# Designing a minibinder against a Rap1a immunity protein domain

The target is a Rap1a immunity protein domain-containing protein from Chromatiaceae.

Target sequence: MTFWPRNRDLESTRQSTSRHALAVATALSLTSGLALAVQDSDLRLDSTGDLYAVCSVPASAAEYPVTRQACRSFIEGVAQYHDLVSKGRMKRLYCTPKGSTVDNGVQVFNAWAAANASDTTLMGEEPAVGLIRALAAKYPCKG

Starting binder sequence: MSKKELKKAVLEFLDYLEKAVENNEPLDSEKVAKYVEELEEIRGFVFFLLSIAASARKSEEKREKALEIIRELKEILQ

Predicted complex (target, then binder):
């Protein structure tokens, strides 16, 4: 499993994502007050529960295009981080089959979070930890 | 972008994040937009790191954890 995705895969994703990212940045830059359009809260996911709220927004909701992108980007980023550190001194925490997609990860996380939604300890953990727990439960490594 | 160029760009991004987190400074919207555009090939990784850097301002514990992550990545990628 390679850390760096191929250009072809990124080009397809780039078209879809670049328009949404640019629209958000452009809208913020048009404000006459100016100084800082992007706030920490715009980028922050503080808990596994916050990730679940973002990842489970229904497709019919007006905010879905933005929340879907945030969800997919976070999951993709954790997977890329995990792949990178697992080449070093850290053992893999989950082992996805060849051909697994980010959307598979979304589905796995949402199912796990729904089953654990009333566990305030689990849902209060760091979002990457909750995601890793979900992925490890679905995709255990051999050995 | 070549693997060498991508690695250099990622290291420069990590350098920026480290400085912002060390100084407890909010992320600059113009720099964020620039890095998101430049590193679009790995935008999930970029968004994850931006999330960590933004959360670092919530507490000293999150700040120290963010620095550990950023510095470990710089070591791995150098």
């Amino acid at each position: 499993m390679t850390f760096w995705p191929r250009n072809r895969d990124l080009e397809s994703t780039r078209q879809s994502t670049s328009r949404h990212a640019l629209a958000v940045a452009t809208a913020l830059s048009l404000t006459s007050g100016l100084a800082l359009a992007v706030q920490d809260s715009d980028l922050r996911l503080d808990s596994t529960g916050d990730l679940y709220a973002v990842c489970s927004v229904p497709a019919s909701a007006a905010e879905y295009p933005v929340t879907r992108q945030a969800c997919r980007s976070f999951i993709e980023g954790v997977a890329q981080y995990h792949d990178l550190v697992s080449k070093g001194r850290m053992k893999r925490l989950y082992c996805t089959p060849k051909g697994s997609t980010v959307d598979n990860g979304v589905q796995v996380f949402n199912a796990w979070a729904a089953a654990n939604a009333s566990d305030t300890t689990l849902m209060g953990e760091e979002p990457a930890v909750g995601l890793i727990r979900a992925l490890a439960a679905k995709y255990p490594c051999k050995g | 972008m070549s693997k060498k160029e991508l690695k250099k760009a990622v290291l420069e991004f990590l350098d920026y994040l480290e400085k912002a987190v060390e100084n407890n400074e909010p992320l600059d919207s113009e720099k964020v937009a620039k890095y998101v555009e430049e590193l679009e090939e790995i935008r999930g990784f970029v968004f994850f790191l931006l999330s960590i850097a933004a959360s670092a301002r919530k507490s000293e514990e999150k700040r120290e954890k963010a620095l550990e992550i950023i510095r470990e990545l710089k070591e791995i990628l150098q």

Every structure and outcome here is computed rather than measured, with each effect judged by comparing predicted interfaces.

## Helix 3 and the loop leading into it

Predicted affinity after R43->A stands far below that of the starting binder, which remains the current lead. The arginine sits at the start of the binder's helix 3 and rests against target T13. With alanine there, the binder has no reliable placement on the target. One peripheral contact is a thin explanation for so large a drop, so we should not conclude that arginine itself is required.

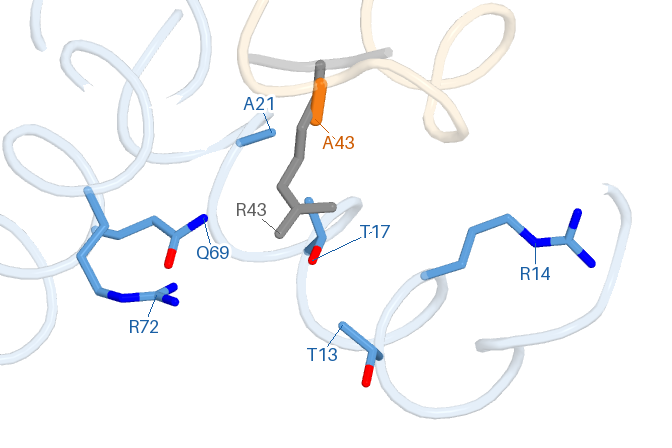
R43->A near target T13, R14 and T17, with the old side chain in gray, the new one in orange and target residues in blue. These views use one predicted model apiece and draw its polar contacts as dashes; a bond that most other predictions lack is treated as absent in the text.

If E40->K is applied to the binder, binding is expected to go down. E40 lies in the loop before helix 3 and has no lasting contact with the target, yet the lysine variant's position becomes uncertain. Reversing the charge could bring repulsion from nearby target R14, though the contacts do not show this. The glutamate stays.

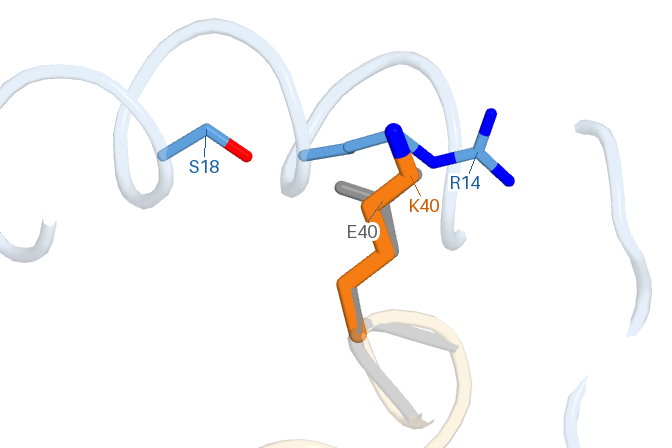
E40->K laid onto the earlier pose, with target R14 and S18.

The A54->G variant of the binder loses predicted affinity. Farther along helix 3, the methyl group of A54 fits against target D40 and L43, whereas the glycine variant has no well-defined pose. Glycine removes that small packing surface and makes a helix more flexible, and either effect could account for the loss.

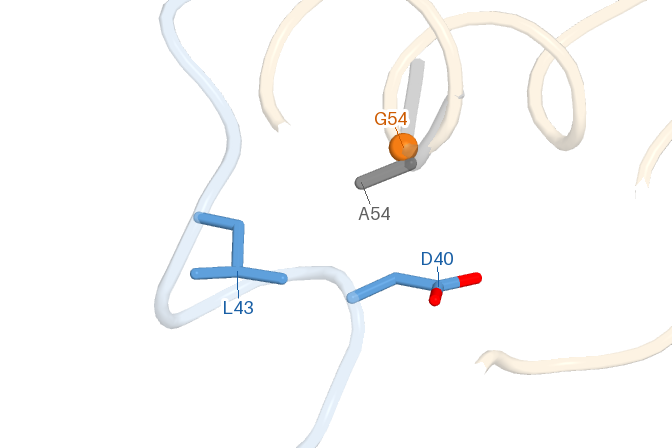
A54->G laid onto the earlier pose, with target D40 and L43.

Bearing the K58->L substitution, the binder is predicted to bind the target much less strongly. At the far end of helix 3, K58 lies against target D46 and forms a salt bridge with it. Leucine keeps a hydrocarbon surface but cannot pair with a carboxylate, and the complex becomes uncertain. The positive charge probably helps fasten this end of the helix.

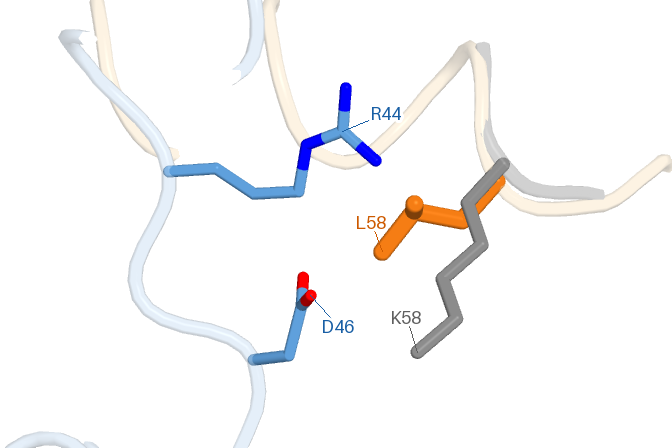
K58->L laid onto the earlier pose, with target R44 and D46.

Modelled affinity after G44->L falls far below that of the current lead. G44, early in helix 3, only grazes target S73, E76, G77 and Q80, and with leucine no convincing arrangement emerges. A glycine with few contacts can still matter: having no side chain lets helices approach closely. Leucine likely needs room that this target helix does not offer.

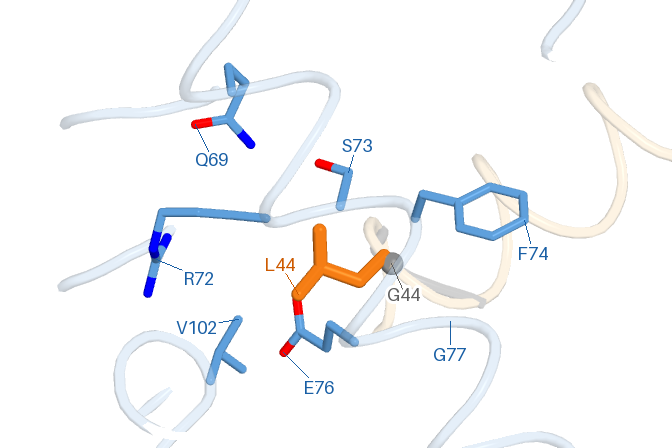
G44->L laid onto the earlier pose, with target S73, E76, G77 and their neighbours.

## The target-facing side of helix 4

With K62->E applied, predicted binding goes down. K62, near the start of the binder's helix 4, forms a salt bridge with target E126, and the glutamate variant cannot be placed with confidence. The change puts a negative charge beside an acidic patch that also includes target D46, so it plausibly turns attraction into repulsion.

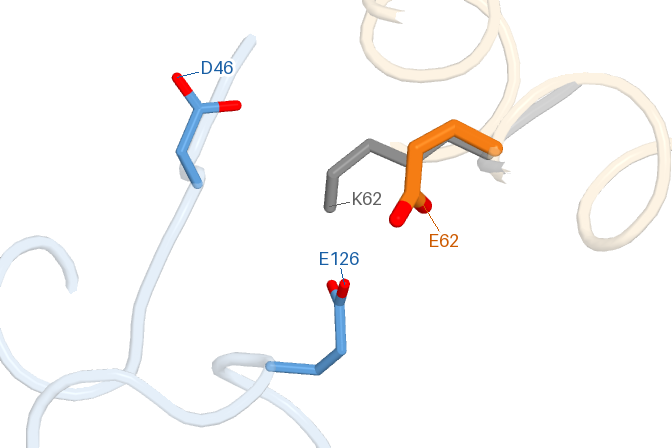
K62->E laid onto the earlier pose, with target D46 and E126.

The I69->R variant loses a great deal of computed affinity. In the middle of helix 4, I69 sits against the ring of target Y81, but with arginine the binding mode is unresolved. A compact hydrophobic side chain suits such a ring. Arginine is longer and charged, and is probably costly to bury here.

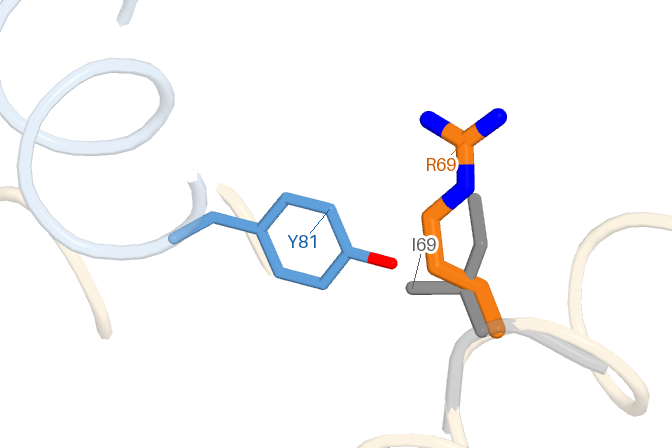
I69->R beside target Y81.

Carrying L73->F, the binder is expected to hold the target far less strongly. One helical turn beyond I69, L73 nestles against target Y81 and L84, while the phenylalanine variant finds no dependable pose. Both side chains are hydrophobic, so shape is the likely problem: a broad, rigid ring may not fit where a branched leucine does. The starting binder is still the current lead.

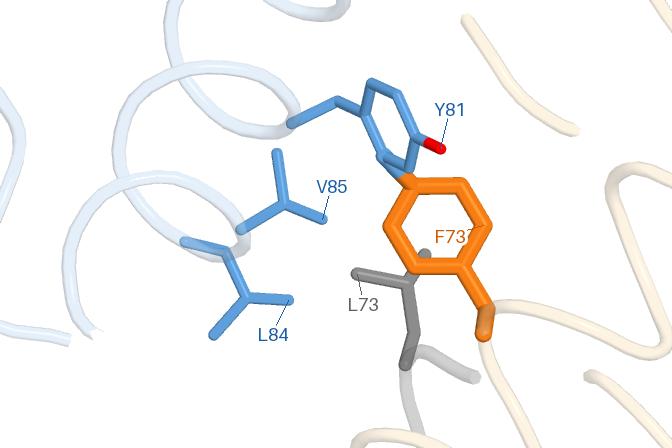
L73->F with target Y81, L84 and V85.

## Helix 2 and the middle of helix 3

Predicted affinity after V36->S stands far above that of the current lead, and this design takes its place. V36, in the binder's helix 2, has no consistent target contact, and the serine only brushes target A25 and T26.

The more substantial differences appear elsewhere. Binder F45 now packs against target W4, binder A54 reaches target R44, and binder K65 forms a salt bridge with target E126. A smaller, polar residue may let the binder settle more favourably, but its own contacts do not explain the size of the gain.

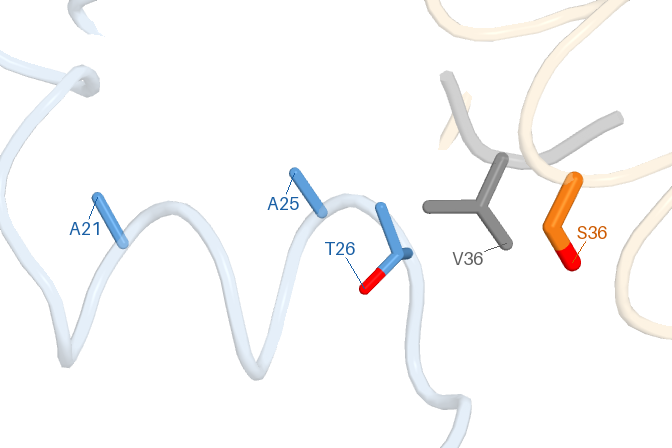
V36->S with target A21, A25 and T26.

If I52->E is applied to this new lead, binding is predicted to drop sharply. I52, midway along helix 3, makes no persistent contact with the target, but the glutamate lands near the like charge of target E126, and the binder shifts.

Binder S55 gains a hydrogen bond to the backbone of target L45, and binder E75 a salt bridge with target R89, yet the design is set aside. Repulsion probably outweighs these additions, and losing the isoleucine may also disturb the binder's own packing.

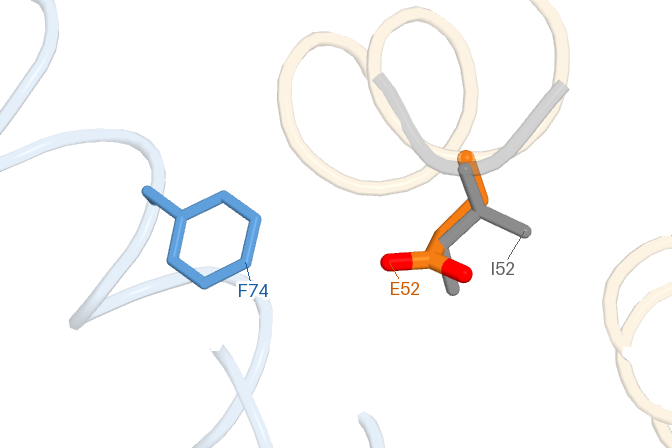
I52->E near target F74.

The F47->A variant loses much of its modelled affinity. In the current lead, this helix 3 ring spreads across target L43, A70, S73 and F74. With alanine, the binder no longer settles into a clear position. A methyl group cannot cover that largely nonpolar surface, which suggests that F47 is one of the main anchors.

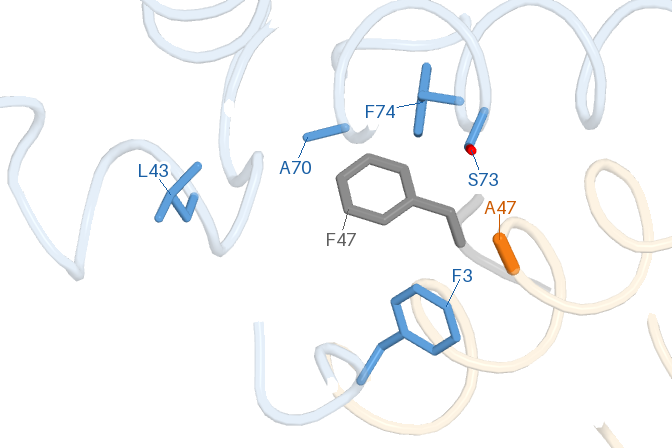
F47->A with target F3, L43, A70, S73 and F74.

## The two ends of helix 4

Bearing K65->F, the binder is predicted to bind the target more strongly, and the design becomes the current lead alongside the earlier S36. K65, early in helix 4, lies against target E126 and pairs with its charge. Phenylalanine gives up the salt bridge but still touches E126, and it adds packing with target F3 and W4.

The pose adjusts. Binder S55 hydrogen-bonds to the backbone of target L45, and binder E68 meets target M1 and F3, while binder V10, I42 and F45 let go of W4. Gathering the target's aromatic N-terminal residues around a ring appears to be worth more than this particular ion pair.

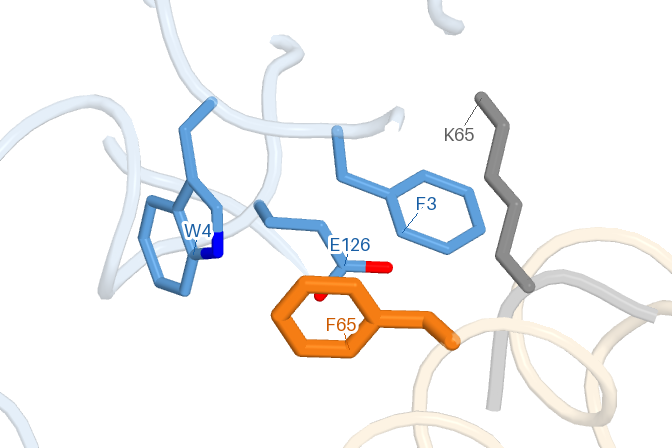
K65->F with target F3, W4 and E126.

Computed affinity after E75->P stands about level with that of the current lead, which is retained. E75, near the end of helix 4, has a salt bridge with target R89, and proline keeps no regular target contact. An ion pair at the rim may contribute little because water competes for both charges. Proline usually disrupts helices, but is perhaps tolerated this close to the terminus.

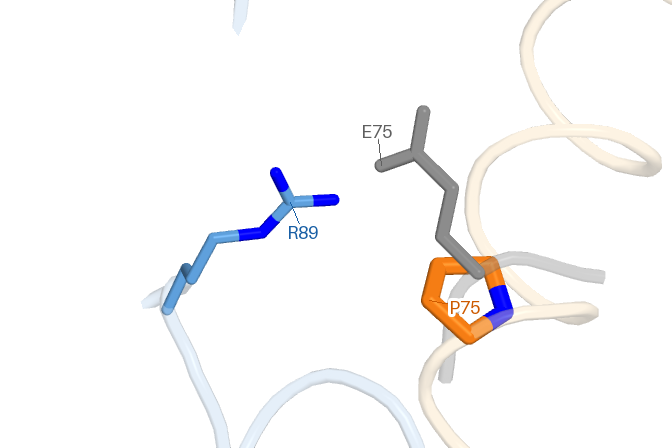
E75->P beside target R89.

## Along helix 3

If A54->V is applied, binding is expected to go down steeply. In the current lead, A54 is tucked against target L43 and R44. Valine makes only glancing contact with target A23 and R44, and the binder moves. The hydrogen bonds from binder S51 and S55 to the backbone of target L43 and L45 both disappear.

The branched side chain probably pushes helix 3 away from this stretch of the target. Together with the glycine result, this suggests a space that suits a single methyl group, so alanine stays.

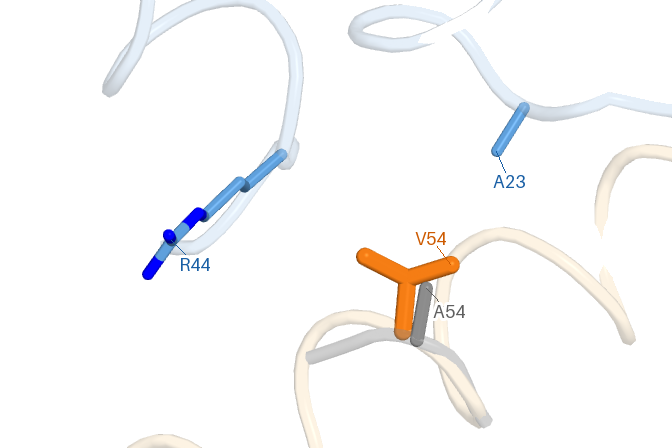
A54->V with the old binder laid onto the new pose, showing target A23 and R44.

The R43->G variant gains predicted affinity and becomes the current lead, carrying S36 and F65 with it. By now the arginine at the start of helix 3 only skims target T31, and glycine has no sustained target contact, so the contacts do not explain the improvement.

Recall that alanine here was strongly unfavourable in the starting binder. Glycine may allow a backbone turn into the helix that alanine does not, or the intervening changes may have made the arginine dispensable. Because the two were tried on different leads, we cannot separate these explanations.

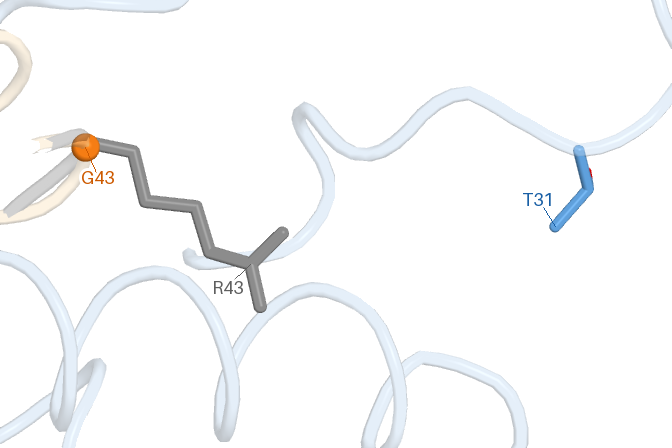
R43->G near target T31.

With the S51->T substitution, the binder is modelled to bind with roughly unchanged strength. S51, in the middle of helix 3, hydrogen-bonds to the backbone of target L43 and touches target F74. Threonine loses that bond and packs against target V38 and F74.

As the pose shifts, binder L27 moves its backbone hydrogen bond from target D40 to Q39, binder V32 trades target L43 for A35, and binder P26 leaves D40. The new contacts seem to balance the lost ones, and the current lead keeps its serine.

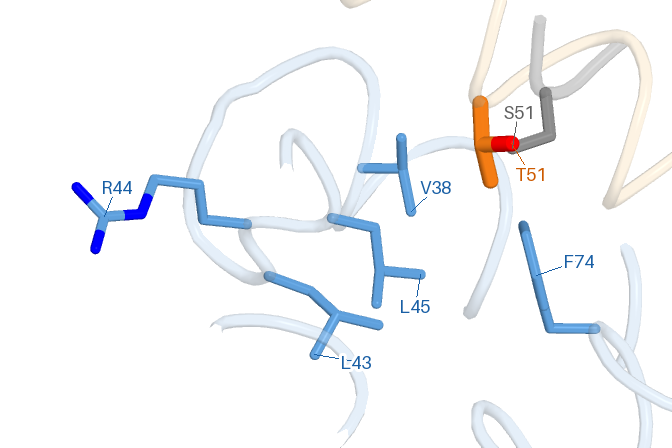
S51->T with target V38, L43, R44, L45 and F74.

## The outskirts of the interface

Predicted affinity after P26->L is about the same as that of the current lead. P26, in the loop before helix 2, rests on target D40, whereas leucine only lightly touches target Q39 and D40. Binder L50 also loses its packing with target L43, and binder R57 its salt bridge with D40. These contacts appear individually dispensable, but the change offers no advantage and is not kept.

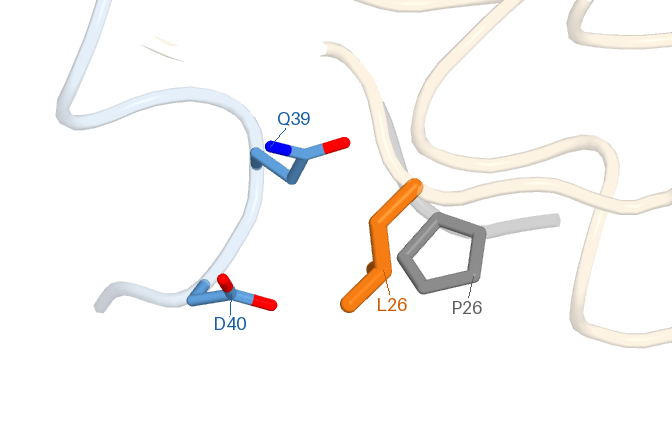
P26->L with target Q39 and D40.

If I76->A is applied to the binder, computed binding goes far down. Near the tip of helix 4, I76 packs against target L84, V85 and R89, while alanine hardly reaches L84. Binder I69 picks up target W4, but binder V32 and A54 lose their contacts with target L43 and R44, respectively.

The isoleucine likely fills a hydrophobic patch that steadies the whole binder, so it stays. Compare its neighbour E75: adjacent positions can differ greatly in what they contribute.

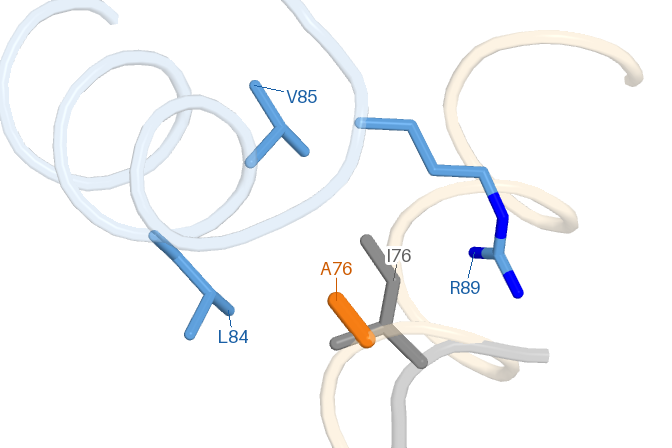
I76->A with target L84, V85 and R89.

The K7->R variant keeps its predicted affinity, more or less, and the current lead stands. Neither side chain at this helix 1 position engages the target, and the positive charge is preserved. Elsewhere, binder S55 comes to rest on target R44, and binder R57 approaches the like charge of that same residue, with no evident net effect.

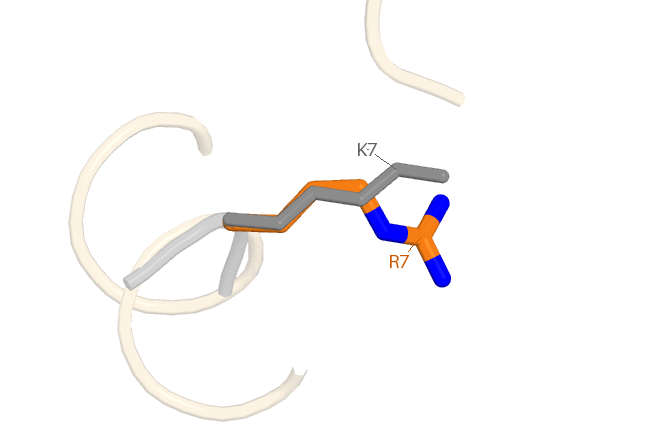
K7->R, with no target residue close enough to be drawn.

## The complete interface

The best design overall combines V36->S, K65->F and R43->G. It is predicted to bind far better than the starting binder, and its interface is modelled with confidence.

Final binder sequence: MSKKELKKAVLEFLDYLEKAVENNEPLDSEKVAKYSEELEEIGGFVFFLLSIAASARKSEEKREFALEIIRELKEILQ

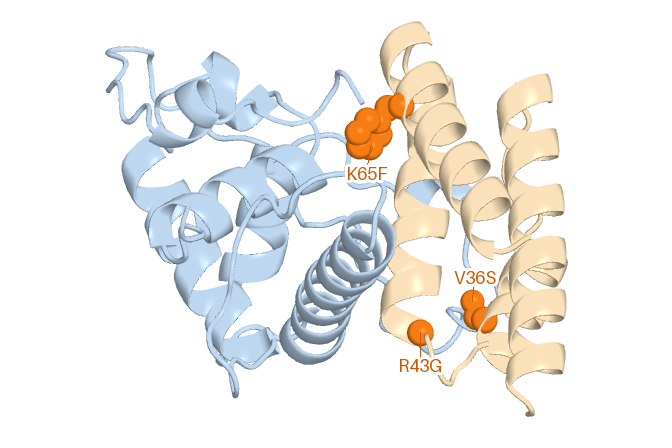
The whole final complex, with the target in pale blue, the binder in pale orange and the side chains that differ from the start as orange spheres.

## What this target wants from a binder

The predictions favor a hydrophobic core supplied by helices 3 and 4. Binder F47 needs a large side chain to cover target A70, S73 and F74. Binder F45 and F48 extend that packing toward target Y81, although neither was changed. Binder I69, L73 and I76 suit the target's Y81, L84 and V85 patch as aliphatic residues, and a ring at binder position 65 is preferred to lysine beside target F3 and W4.

Where the chains approach closely, the predictions favor small residues: glycine at binder position 44 and alanine at 54, with serine or threonine at 51. Near target D46 and E126, they favor positive charges at binder positions 58 and 62. Serine at 36 and glycine at 43 also help in this setting, for reasons the contacts leave open, while positions 7, 26 and 75 tolerate the changes tried.

The predictions argue against adding bulk at binder positions 44, 54 or 73, trimming 47 or 76 to alanine, and burying a charge at 69. They also discourage lysine at 40, and acidic side chains at 52 or 62, where the target is already negative.